How does one binder satisfy glutamines and histidines that need hydrogen-bond partners while also covering the nonpolar side chains of valine, methionine and tryptophan? This site on a Ycf34 family protein presents both kinds of surface, spread over helices, strands and loops.

Target sequence: MCICVNCAYVDRCQTYHTVETVHQQPHLSEEPDFEPVHPLINVNLYDHGQGMEWDVVGCESFTEETGRWARLRPGELIPT

Starting antibody Fv: VH: EVQLQQSGPELVKPGASVKVSCKASGYTSKYYLMYWVKQNHGESLEWIAYIVAYFDEAFYNQKFQGKATVTLDKSSSTAFMHLNSLTSEDSAVYYCARFEHLVYFWGQGTLVTVSA VL: QAVVTQESALTTSPGETVTLTCRSSTGAVTDGHHPNWVQEKPDHLFSGLIGVTSVRNPGVPARFSGSLTGDKAVLTITGAQTEDEAIYFCALNYRNVLVFGGGTKLTVL

Folding the sequences together gives this model.
């Protein structure tokens, strides 16, 4: 689970925008203007390295706003 | 809209190397994936590798580890694929395919022919 | 390794609606597979048609649409035209592993 979904910057963050791209998800915005400091990204490998899943597990710029993604997209399921 | 122009066809001998380029033009961003795809025997398609452009980080199909190396020159908007130690099994058409804004944009393909 | 299956060939006539399908050996095709469609014309000329399930590439005619129906991804050509004669590939995404079907040769007579 990406911590960015509970971050105040989720709709402006260039790192989360890239996570959306890797997971082929619609973007919260098309022009992210915030570059975070030291995001920590886990790339989980599946099927002997044939499949991958990207997860931001830490970030020095993380600013907690619990439920921010869900408030921006009410009624939608949080992408994995 | 994004357009991808690949380098021209290559005719090379076994054991040689080739470097295929893929230059993007038109409106682009830094938030894209660049895939490389091999077309075998005129129909079957197989992914080789992809680059996450924002991080400049490449990921490879196990079948092509050690065979292919993919890179990105962000300043020229050009992706490259280097194939080494070529054999007749590497003769194919190679494509770059750029994923951006929920769709794929394809290059015109590069024919690589390995002939003794 | 997942296998993606398409019809090998279909024949239609100008003005007809034709449906091409894309199945996964792993089970039902979902939005999470991000099905996409590519048209191949001679000689090996590839054009993206449909990205993530239903998103049309810029400039692609509205007669091309993508959807999920039942357990499969579907490309529908509503009112096929003679220039639509081509090979159509679907691809499914398995956590960034892109797996292509064998392609469907569409003939428009």
């Amino acid at each position: 689970m990406c911590i960015c979904v509970n971050c105040a910057y989720v709709d402006r963050c260039q790192t989360y925008h890239t996570v959306e791209t890797v997971h082929q998800q619609p973007h919260l915005s098309e022009e992210p203007d915030f570059e975070p400091v030291h995001p920590l990204i886990n790339v989980n490998l599946y099927d002997h390295g044939q499949g991958m899943e990207w997860d931001v597990v830490g970030c020095e710029s993380f600013t907690e706003e619990t439920g921010r993604w869900a408030r921006l997209r009410p009624g939608e399921l949080i992408p994995t | 809209e994004v357009q991808l122009q690949q380098s021209g066809p290559e005719l090379v001998k076994p054991g040689a190397s080739v470097k295929v380029s893929c230059k993007a033009s038109g409106y682009t961003s830094k938030y894209y994936l660049m895939y490389w795809v091999k077309q075998n025997h005129g129909e079957s398609l197989e992914w080789i590798a992809y680059i996450v452009a924002y991080f400049d980080e490449a990921f490879y199909n196990q079948k092509f580890q050690g065979k292919a190396t993919v890179t990105l020159d962000k300043s020229s908007s050009t992706a490259f694929m280097h194939l080494n130690s070529l054999t007749s099994e590497d003769s194919a058409v190679y494509y770059c395919a750029r994923f951006e804004h929920l769709v794929y944009f394809w290059g015109q393909g590069t024919l690589v022919t390995v002939s003794a | 390794q997942a296998v993606v299956t398409q019809e090998s060939a279909l024949t239609t006539s100008p003005g007809e609606t034709v449906t091409l399908t894309c199945r996964s050996s792993t089970g039902a095709v979902t939005d999470g597979h991000h099905p996409n469609w590519v048209q191949e014309k001679p000689d090996h000329l590839f054009s993206g048609l449909i990205g993530v399930t239903s998103v049309r590439n810029p400039g692609v005619p509205a007669r091309f649409s993508g959807s999920l129906t039942g357990d499969k991804a579907v490309l529908t050509i509503t009112g096929a035209q003679t220039e639509d004669e081509a090979i159509y590939f679907c691809a499914l995404n398995y956590r960034n592993v892109l797996v292509f079907g064998g392609g469907t040769k569409l003939t428009v007579l």

All structures and binding effects here come from computation, and none is measured. Binder residues are marked HC (heavy chain) or LC (light chain), and numbering is sequential along each chain. Each design modifies the current lead, initially the starting Fv, and is compared with it.

What follows from HC Tyr54 to Leu, HC Phe99 to Tyr and LC His34 to Tyr? HC Tyr54 hydrogen-bonds to target Gln14, HC Phe99 touches target Gln24, and LC His34 hydrogen-bonds to the backbone of target His23.

Prediction: This is a far poorer predicted binder. It cannot be placed reliably on the target, so contacts cannot explain the loss.

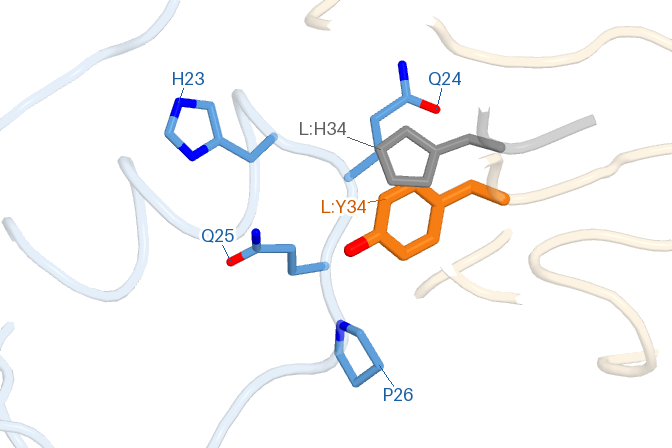
LC His34 to Tyr near target His23 and Gln24, with the old side chain gray, the new one orange and target residues blue. Throughout, dashed lines are the polar contacts of just the one model drawn; the text follows the consensus of the predictions, so the two can differ.

How does a design with HC Phe59 to Val, HC Phe99 to Asn and LC Arg95 to Trp fare? HC Phe59 rests against target Met52 and Trp54, HC Phe99 against target Gln24, and LC Arg95 against target Tyr46, Gly51 and Met52.

Prediction: It ranks far lower, with no dependable binding geometry. Removing two aromatic rings may cost too much contact surface.

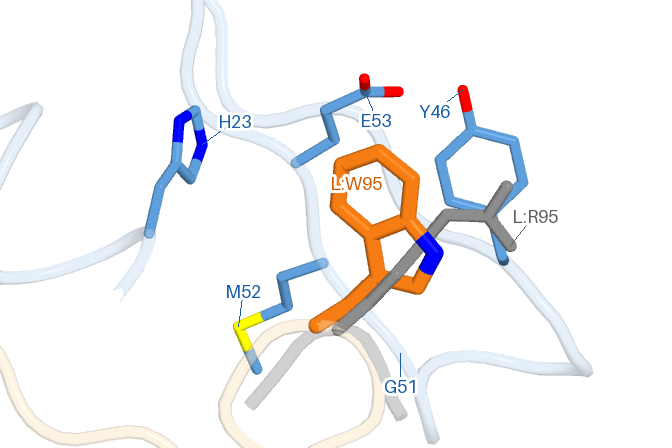
LC Arg95 to Trp near target Tyr46, Gly51 and Met52, with the variant overlaid on the earlier design's pose.

What about HC Tyr54 to Trp with LC Asn96 to Asp? The original residues hydrogen-bond to target Gln14 and the target Val22 backbone, respectively.

Prediction: Predicted affinity falls. Both replacements keep contact but lose their hydrogen bonds, and HC Lys30 also loses its bond to target Gln14. Aspartate lacks asparagine's donor group and tryptophan lacks tyrosine's hydroxyl, which probably contributes.

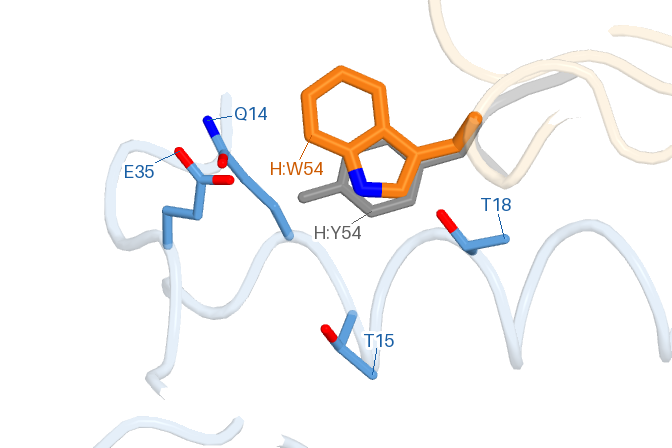
HC Tyr54 to Trp near target Gln14 and Thr18.

What if HC Tyr54 to Trp comes with HC Phe59 to Leu and HC Tyr104 to Val? The tyrosines hydrogen-bond to target Gln14 and Gln24, respectively, while the phenylalanine covers target Met52 and Trp54.

Prediction: The predicted effect is strongly negative, and no trustworthy complex emerges. Valine cannot supply a side-chain hydrogen bond, one of several possible causes.

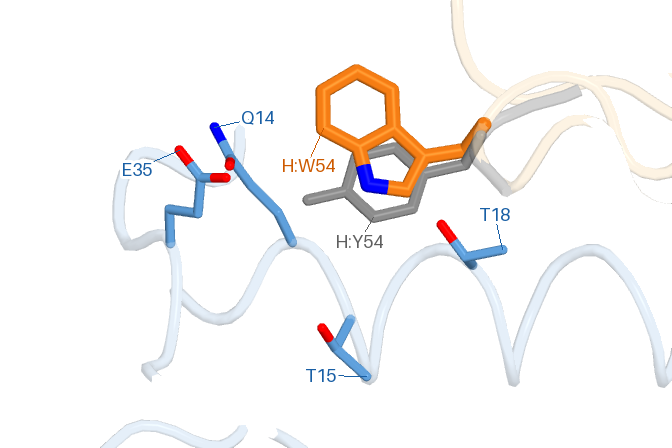
HC Tyr54 to Trp beside target Gln14, Thr15, Thr18 and Glu35.

Where do HC Glu57 to Met, HC Phe99 to Tyr and LC Tyr94 to His take the design? HC Glu57 grazes target Trp54, HC Phe99 contacts target Gln24, and LC Tyr94 skims target Gly51.

Prediction: It ranks higher and becomes the current lead. HC Met57 lies against target Trp54, HC Tyr99 reaches target Thr21 as well as Gln24, and LC His94 makes no lasting contact. Added packing may explain the gain. HC Tyr99 also appears in the first design, so its accompanying substitutions evidently matter.

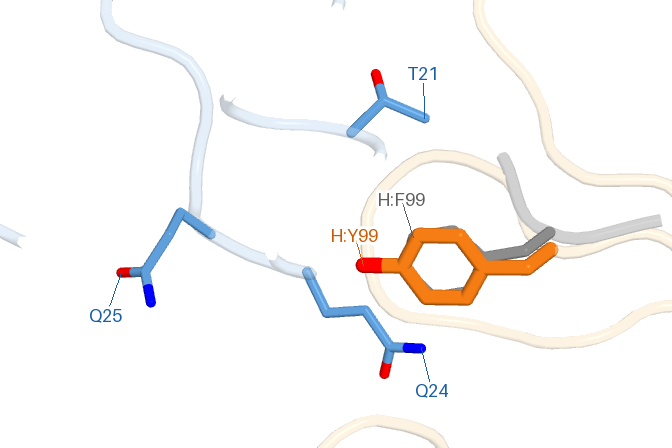
HC Phe99 to Tyr near target Thr21, Gln24 and Gln25.

What is the effect of HC Tyr50 to Phe, HC Leu102 to Phe and LC Asn96 to His? In the current lead, HC Tyr50 and LC Asn96 hydrogen-bond to the target backbone at Gln50 and Val22, respectively. HC Leu102 touches target Gln25 and Pro26.

Prediction: The design is a poorer predicted binder. HC Phe102 and LC His96 preserve those interactions, but HC Phe50 has no hydroxyl to donate a hydrogen bond, a plausible reason for the decline.

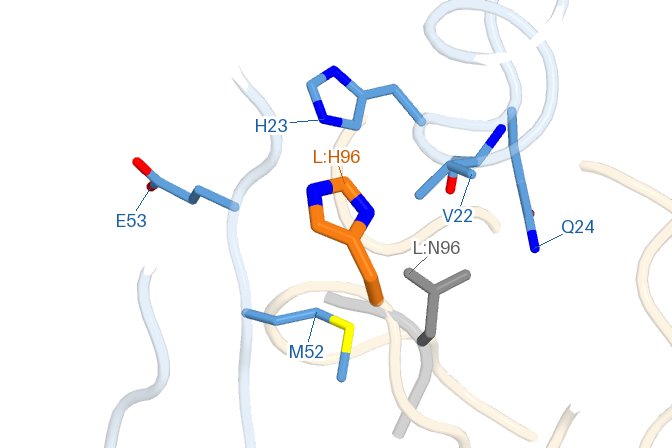
LC Asn96 to His near target Val22, His23 and Met52.

How do HC His101 to Asp and LC Thr53 to Arg affect predicted binding? The histidine leans on target His27, while the threonine has no consistent target partner.

Prediction: Predicted affinity rises, and both substitutions carry forward. LC Arg53 hydrogen-bonds to target Gln25 and contacts Pro26, whereas HC Asp101 only brushes target His27. Arginine's reach is the likelier explanation, though neither substitution is tested alone.

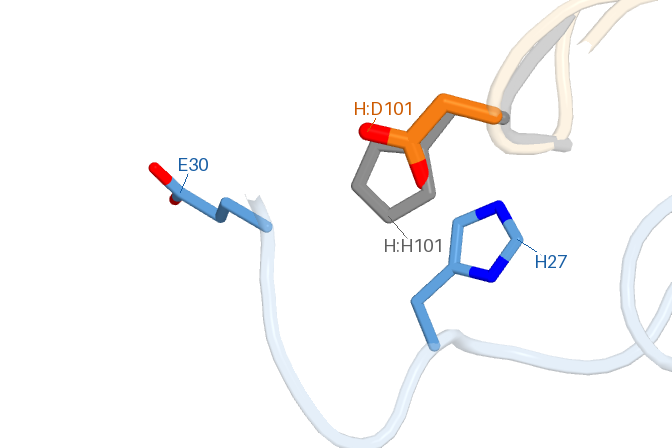
HC His101 to Asp near target His27 and Glu30.

What happens with HC Leu33 to Ile, HC Leu102 to Ala and LC Arg53 to Gln? HC Leu33 covers target Thr21 and Val22. The other two touch target Pro26, and the arginine also hydrogen-bonds to target Gln25.

Prediction: Predicted affinity falls sharply. HC Ile33 keeps its partners, but HC Ala102 loses contact and LC Gln53 lacks the hydrogen bond. The shorter side chains probably loosen the hold on this target loop.

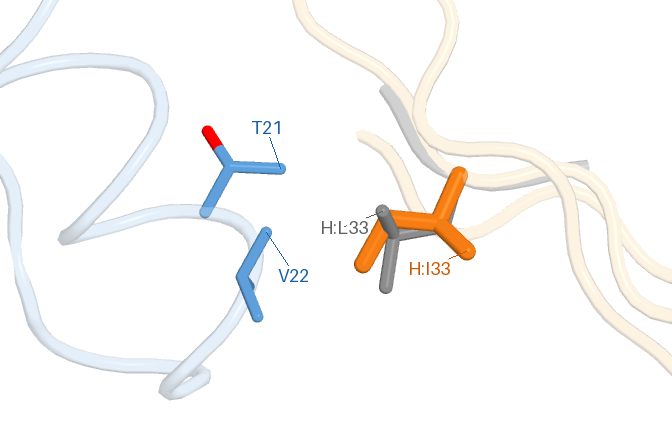
HC Leu33 to Ile near target Thr21 and Val22.

How does the combination of HC Tyr54 to Ile, HC Phe59 to Lys and LC Val52 to Gly rank? HC Tyr54 engages target Gln14 and Thr18, HC Phe59 target Met52 and Trp54, and LC Val52 target Gln24.

Prediction: It ranks lower. HC Ile54 and HC Lys59 make only glancing contacts, and LC Gly52 makes none that persist. Thinner packing and the lost hydrogen bond to target Gln14 are likely causes.

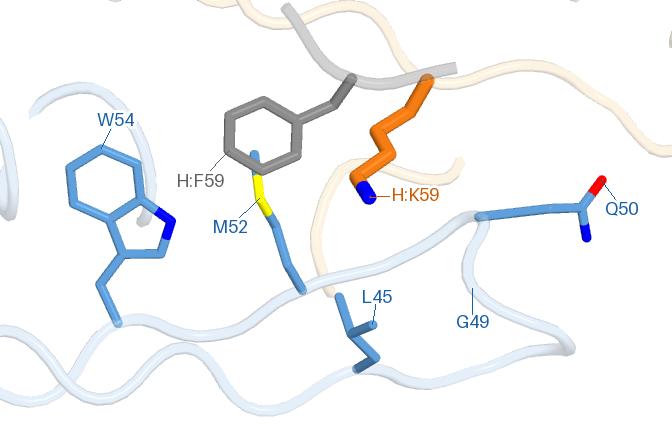
HC Phe59 to Lys near target Leu45, Met52 and Trp54.

What do HC Tyr31 to Leu and HC Val52 to Ile do? The tyrosine spans target Gln14, His17 and Pro32, and the valine meets target Val22 and Trp54.

Prediction: The result is a much poorer predicted binder. HC Ile52 retains its partners, but HC Leu31 misses target Gln14, and HC Tyr54 loses its hydrogen bond there. The HC Tyr31 ring may help organize this patch.

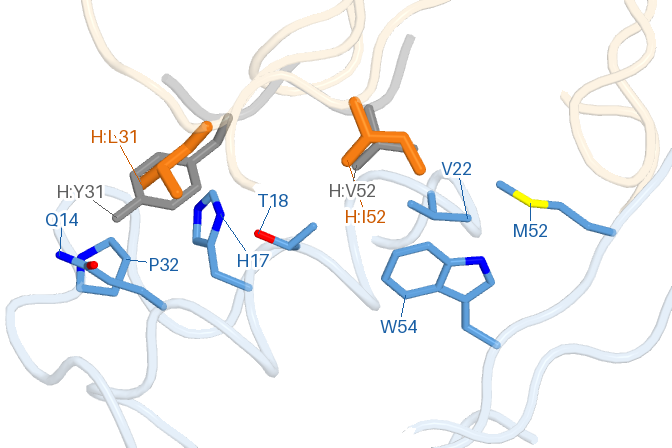
HC Tyr31 to Leu and HC Val52 to Ile near target Gln14, His17, Val22, Pro32 and Trp54.

What comes of HC Tyr32 to Phe, HC Tyr50 to Arg and HC Asp56 to Gly? In the current lead, the tyrosines graze target Thr21 and Met52, respectively, and the aspartate has no regular target contact.

Prediction: The predicted effect is positive, making this the current lead. HC Arg50 hydrogen-bonds to the target Gln50 backbone and lies along target Met52, while the other two positions gain no contacts. A long, flexible donor plausibly reaches that backbone more reliably than tyrosine.

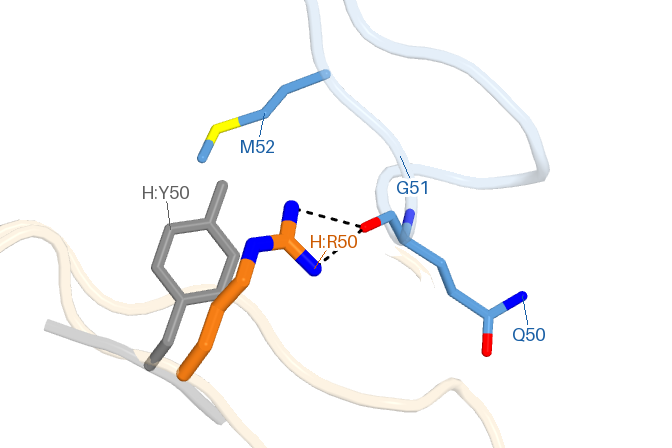
HC Tyr50 to Arg near target Gln50, Gly51 and Met52.

What about HC Arg50 to Tyr with LC Asp31 to Pro? The arginine engages target Gln50 and Met52, while the aspartate lacks a stable target partner.

Prediction: The design ranks lower. HC Tyr50 loses the backbone hydrogen bond and scarcely reaches target Met52, and LC Pro31 adds no contact. This supports the inferred value of HC Arg50, although proline could affect its own loop.

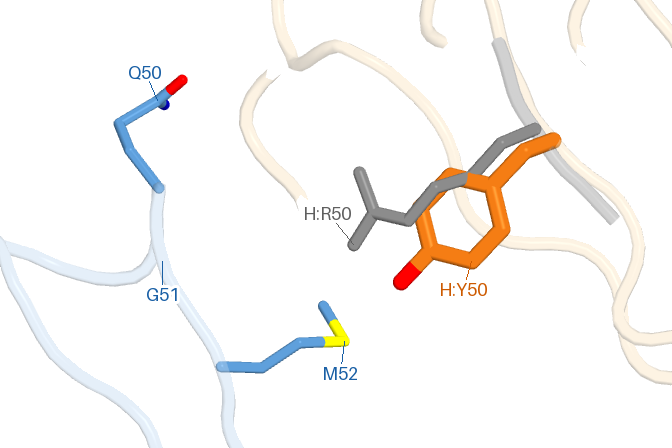
HC Arg50 to Tyr near target Gln50, Gly51 and Met52.

How do HC Phe59 to Leu, HC Tyr99 to Trp and HC Asp101 to Gly fare together? HC Phe59 now contacts target Leu45 and Met52, HC Tyr99 target Thr21 and Gln24, and HC Asp101 target His27.

Prediction: Predicted affinity falls steeply. The modelled complex is too uncertain to interpret, so crowding by tryptophan is only a guess.

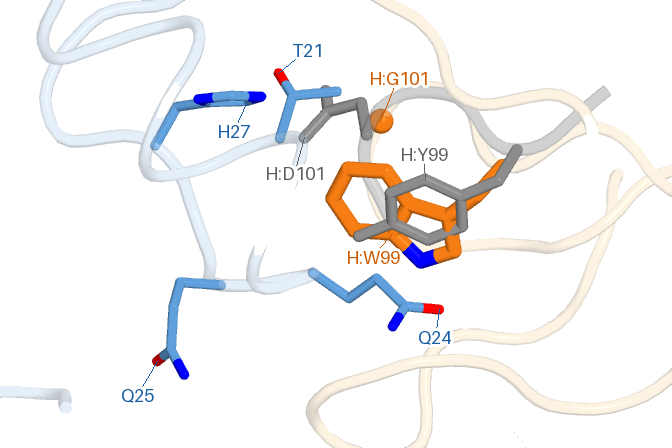
HC Tyr99 to Trp and HC Asp101 to Gly near target Thr21, Gln24 and His27.

What results from HC Arg50 to Gln and LC Arg95 to Tyr? HC Arg50 hydrogen-bonds to the target Gln50 backbone. LC Arg95 touches target Tyr46 and Gly51, pairs backbones with target Met52 and forms a salt bridge with target Glu53.

Prediction: The predicted effect is negative. LC Tyr95 keeps the backbone pairing but loses the salt bridge, and HC Gln50 touches target Met52 without bonding to target Gln50. Either loss could contribute.

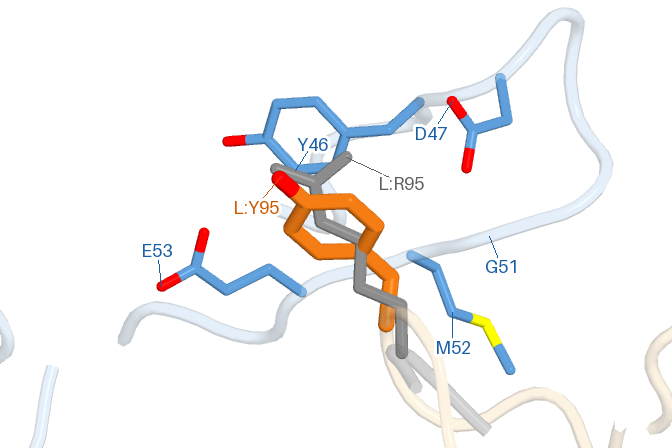
LC Arg95 to Tyr near target Tyr46, Met52 and Glu53.

Where does a design with HC Arg50 to Trp, HC Leu102 to Phe and LC Arg95 to Trp stand? The arginines engage target Gln50 and Glu53, respectively, and the leucine touches target Pro26.

Prediction: It is a poorer predicted binder. Both tryptophans contact target Met52, and HC Phe102 covers target Gln25 and Pro26. The added aromatic surface apparently does not repay the lost hydrogen bond and salt bridge.

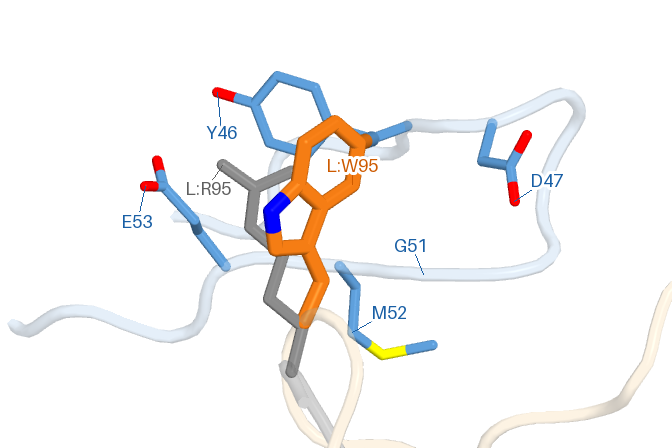
LC Arg95 to Trp near target Tyr46, Met52 and Glu53.

The best design overall is the eleventh, a far better predicted binder than the start, with a confidently modelled interface. It carries HC Phe32, Arg50, Gly56, Met57, Tyr99 and Asp101, plus LC Arg53 and His94.

Final sequence: VH: EVQLQQSGPELVKPGASVKVSCKASGYTSKYFLMYWVKQNHGESLEWIARIVAYFGMAFYNQKFQGKATVTLDKSSSTAFMHLNSLTSEDSAVYYCARYEDLVYFWGQGTLVTVSA VL: QAVVTQESALTTSPGETVTLTCRSSTGAVTDGHHPNWVQEKPDHLFSGLIGVRSVRNPGVPARFSGSLTGDKAVLTITGAQTEDEAIYFCALNHRNVLVFGGGTKLTVL

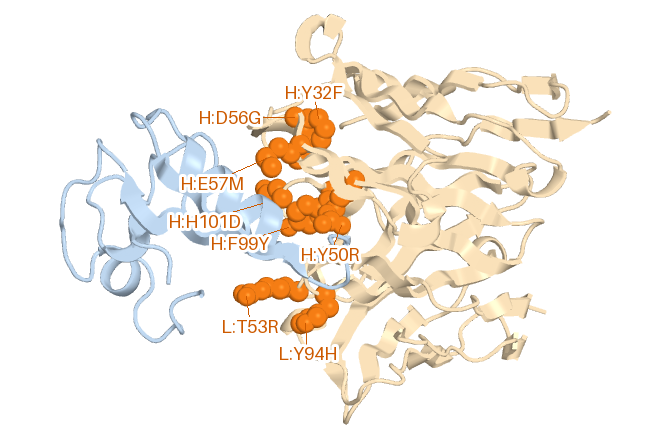
The final complex, with the target pale blue, the binder pale orange and side chains that differ from the start as orange spheres.

For this target, the predictions favor long hydrogen-bond donors: HC Arg50 for the target Gln50 backbone, LC Arg53 for target Gln25, and LC Arg95 opposite the negative charge of target Glu53. They favor tyrosines at HC 31 and 54 around target Gln14 and at HC 99 and 104 around target Gln24, with LC His34 and LC Asn96 bonding to the nearby target backbone. Nonpolar cover comes from HC Leu33, Val52, Phe55, Met57 and Phe59 over target Val22, Ile41, Leu45, Met52 and Trp54, and from HC Leu102 on target Pro26.

Because substitutions come in groups, each positional preference is an inference. Taken together, the predictions disfavor removing donors, shrinking side chains that already make contact, and trading the interface arginines for glutamine or aromatic bulk.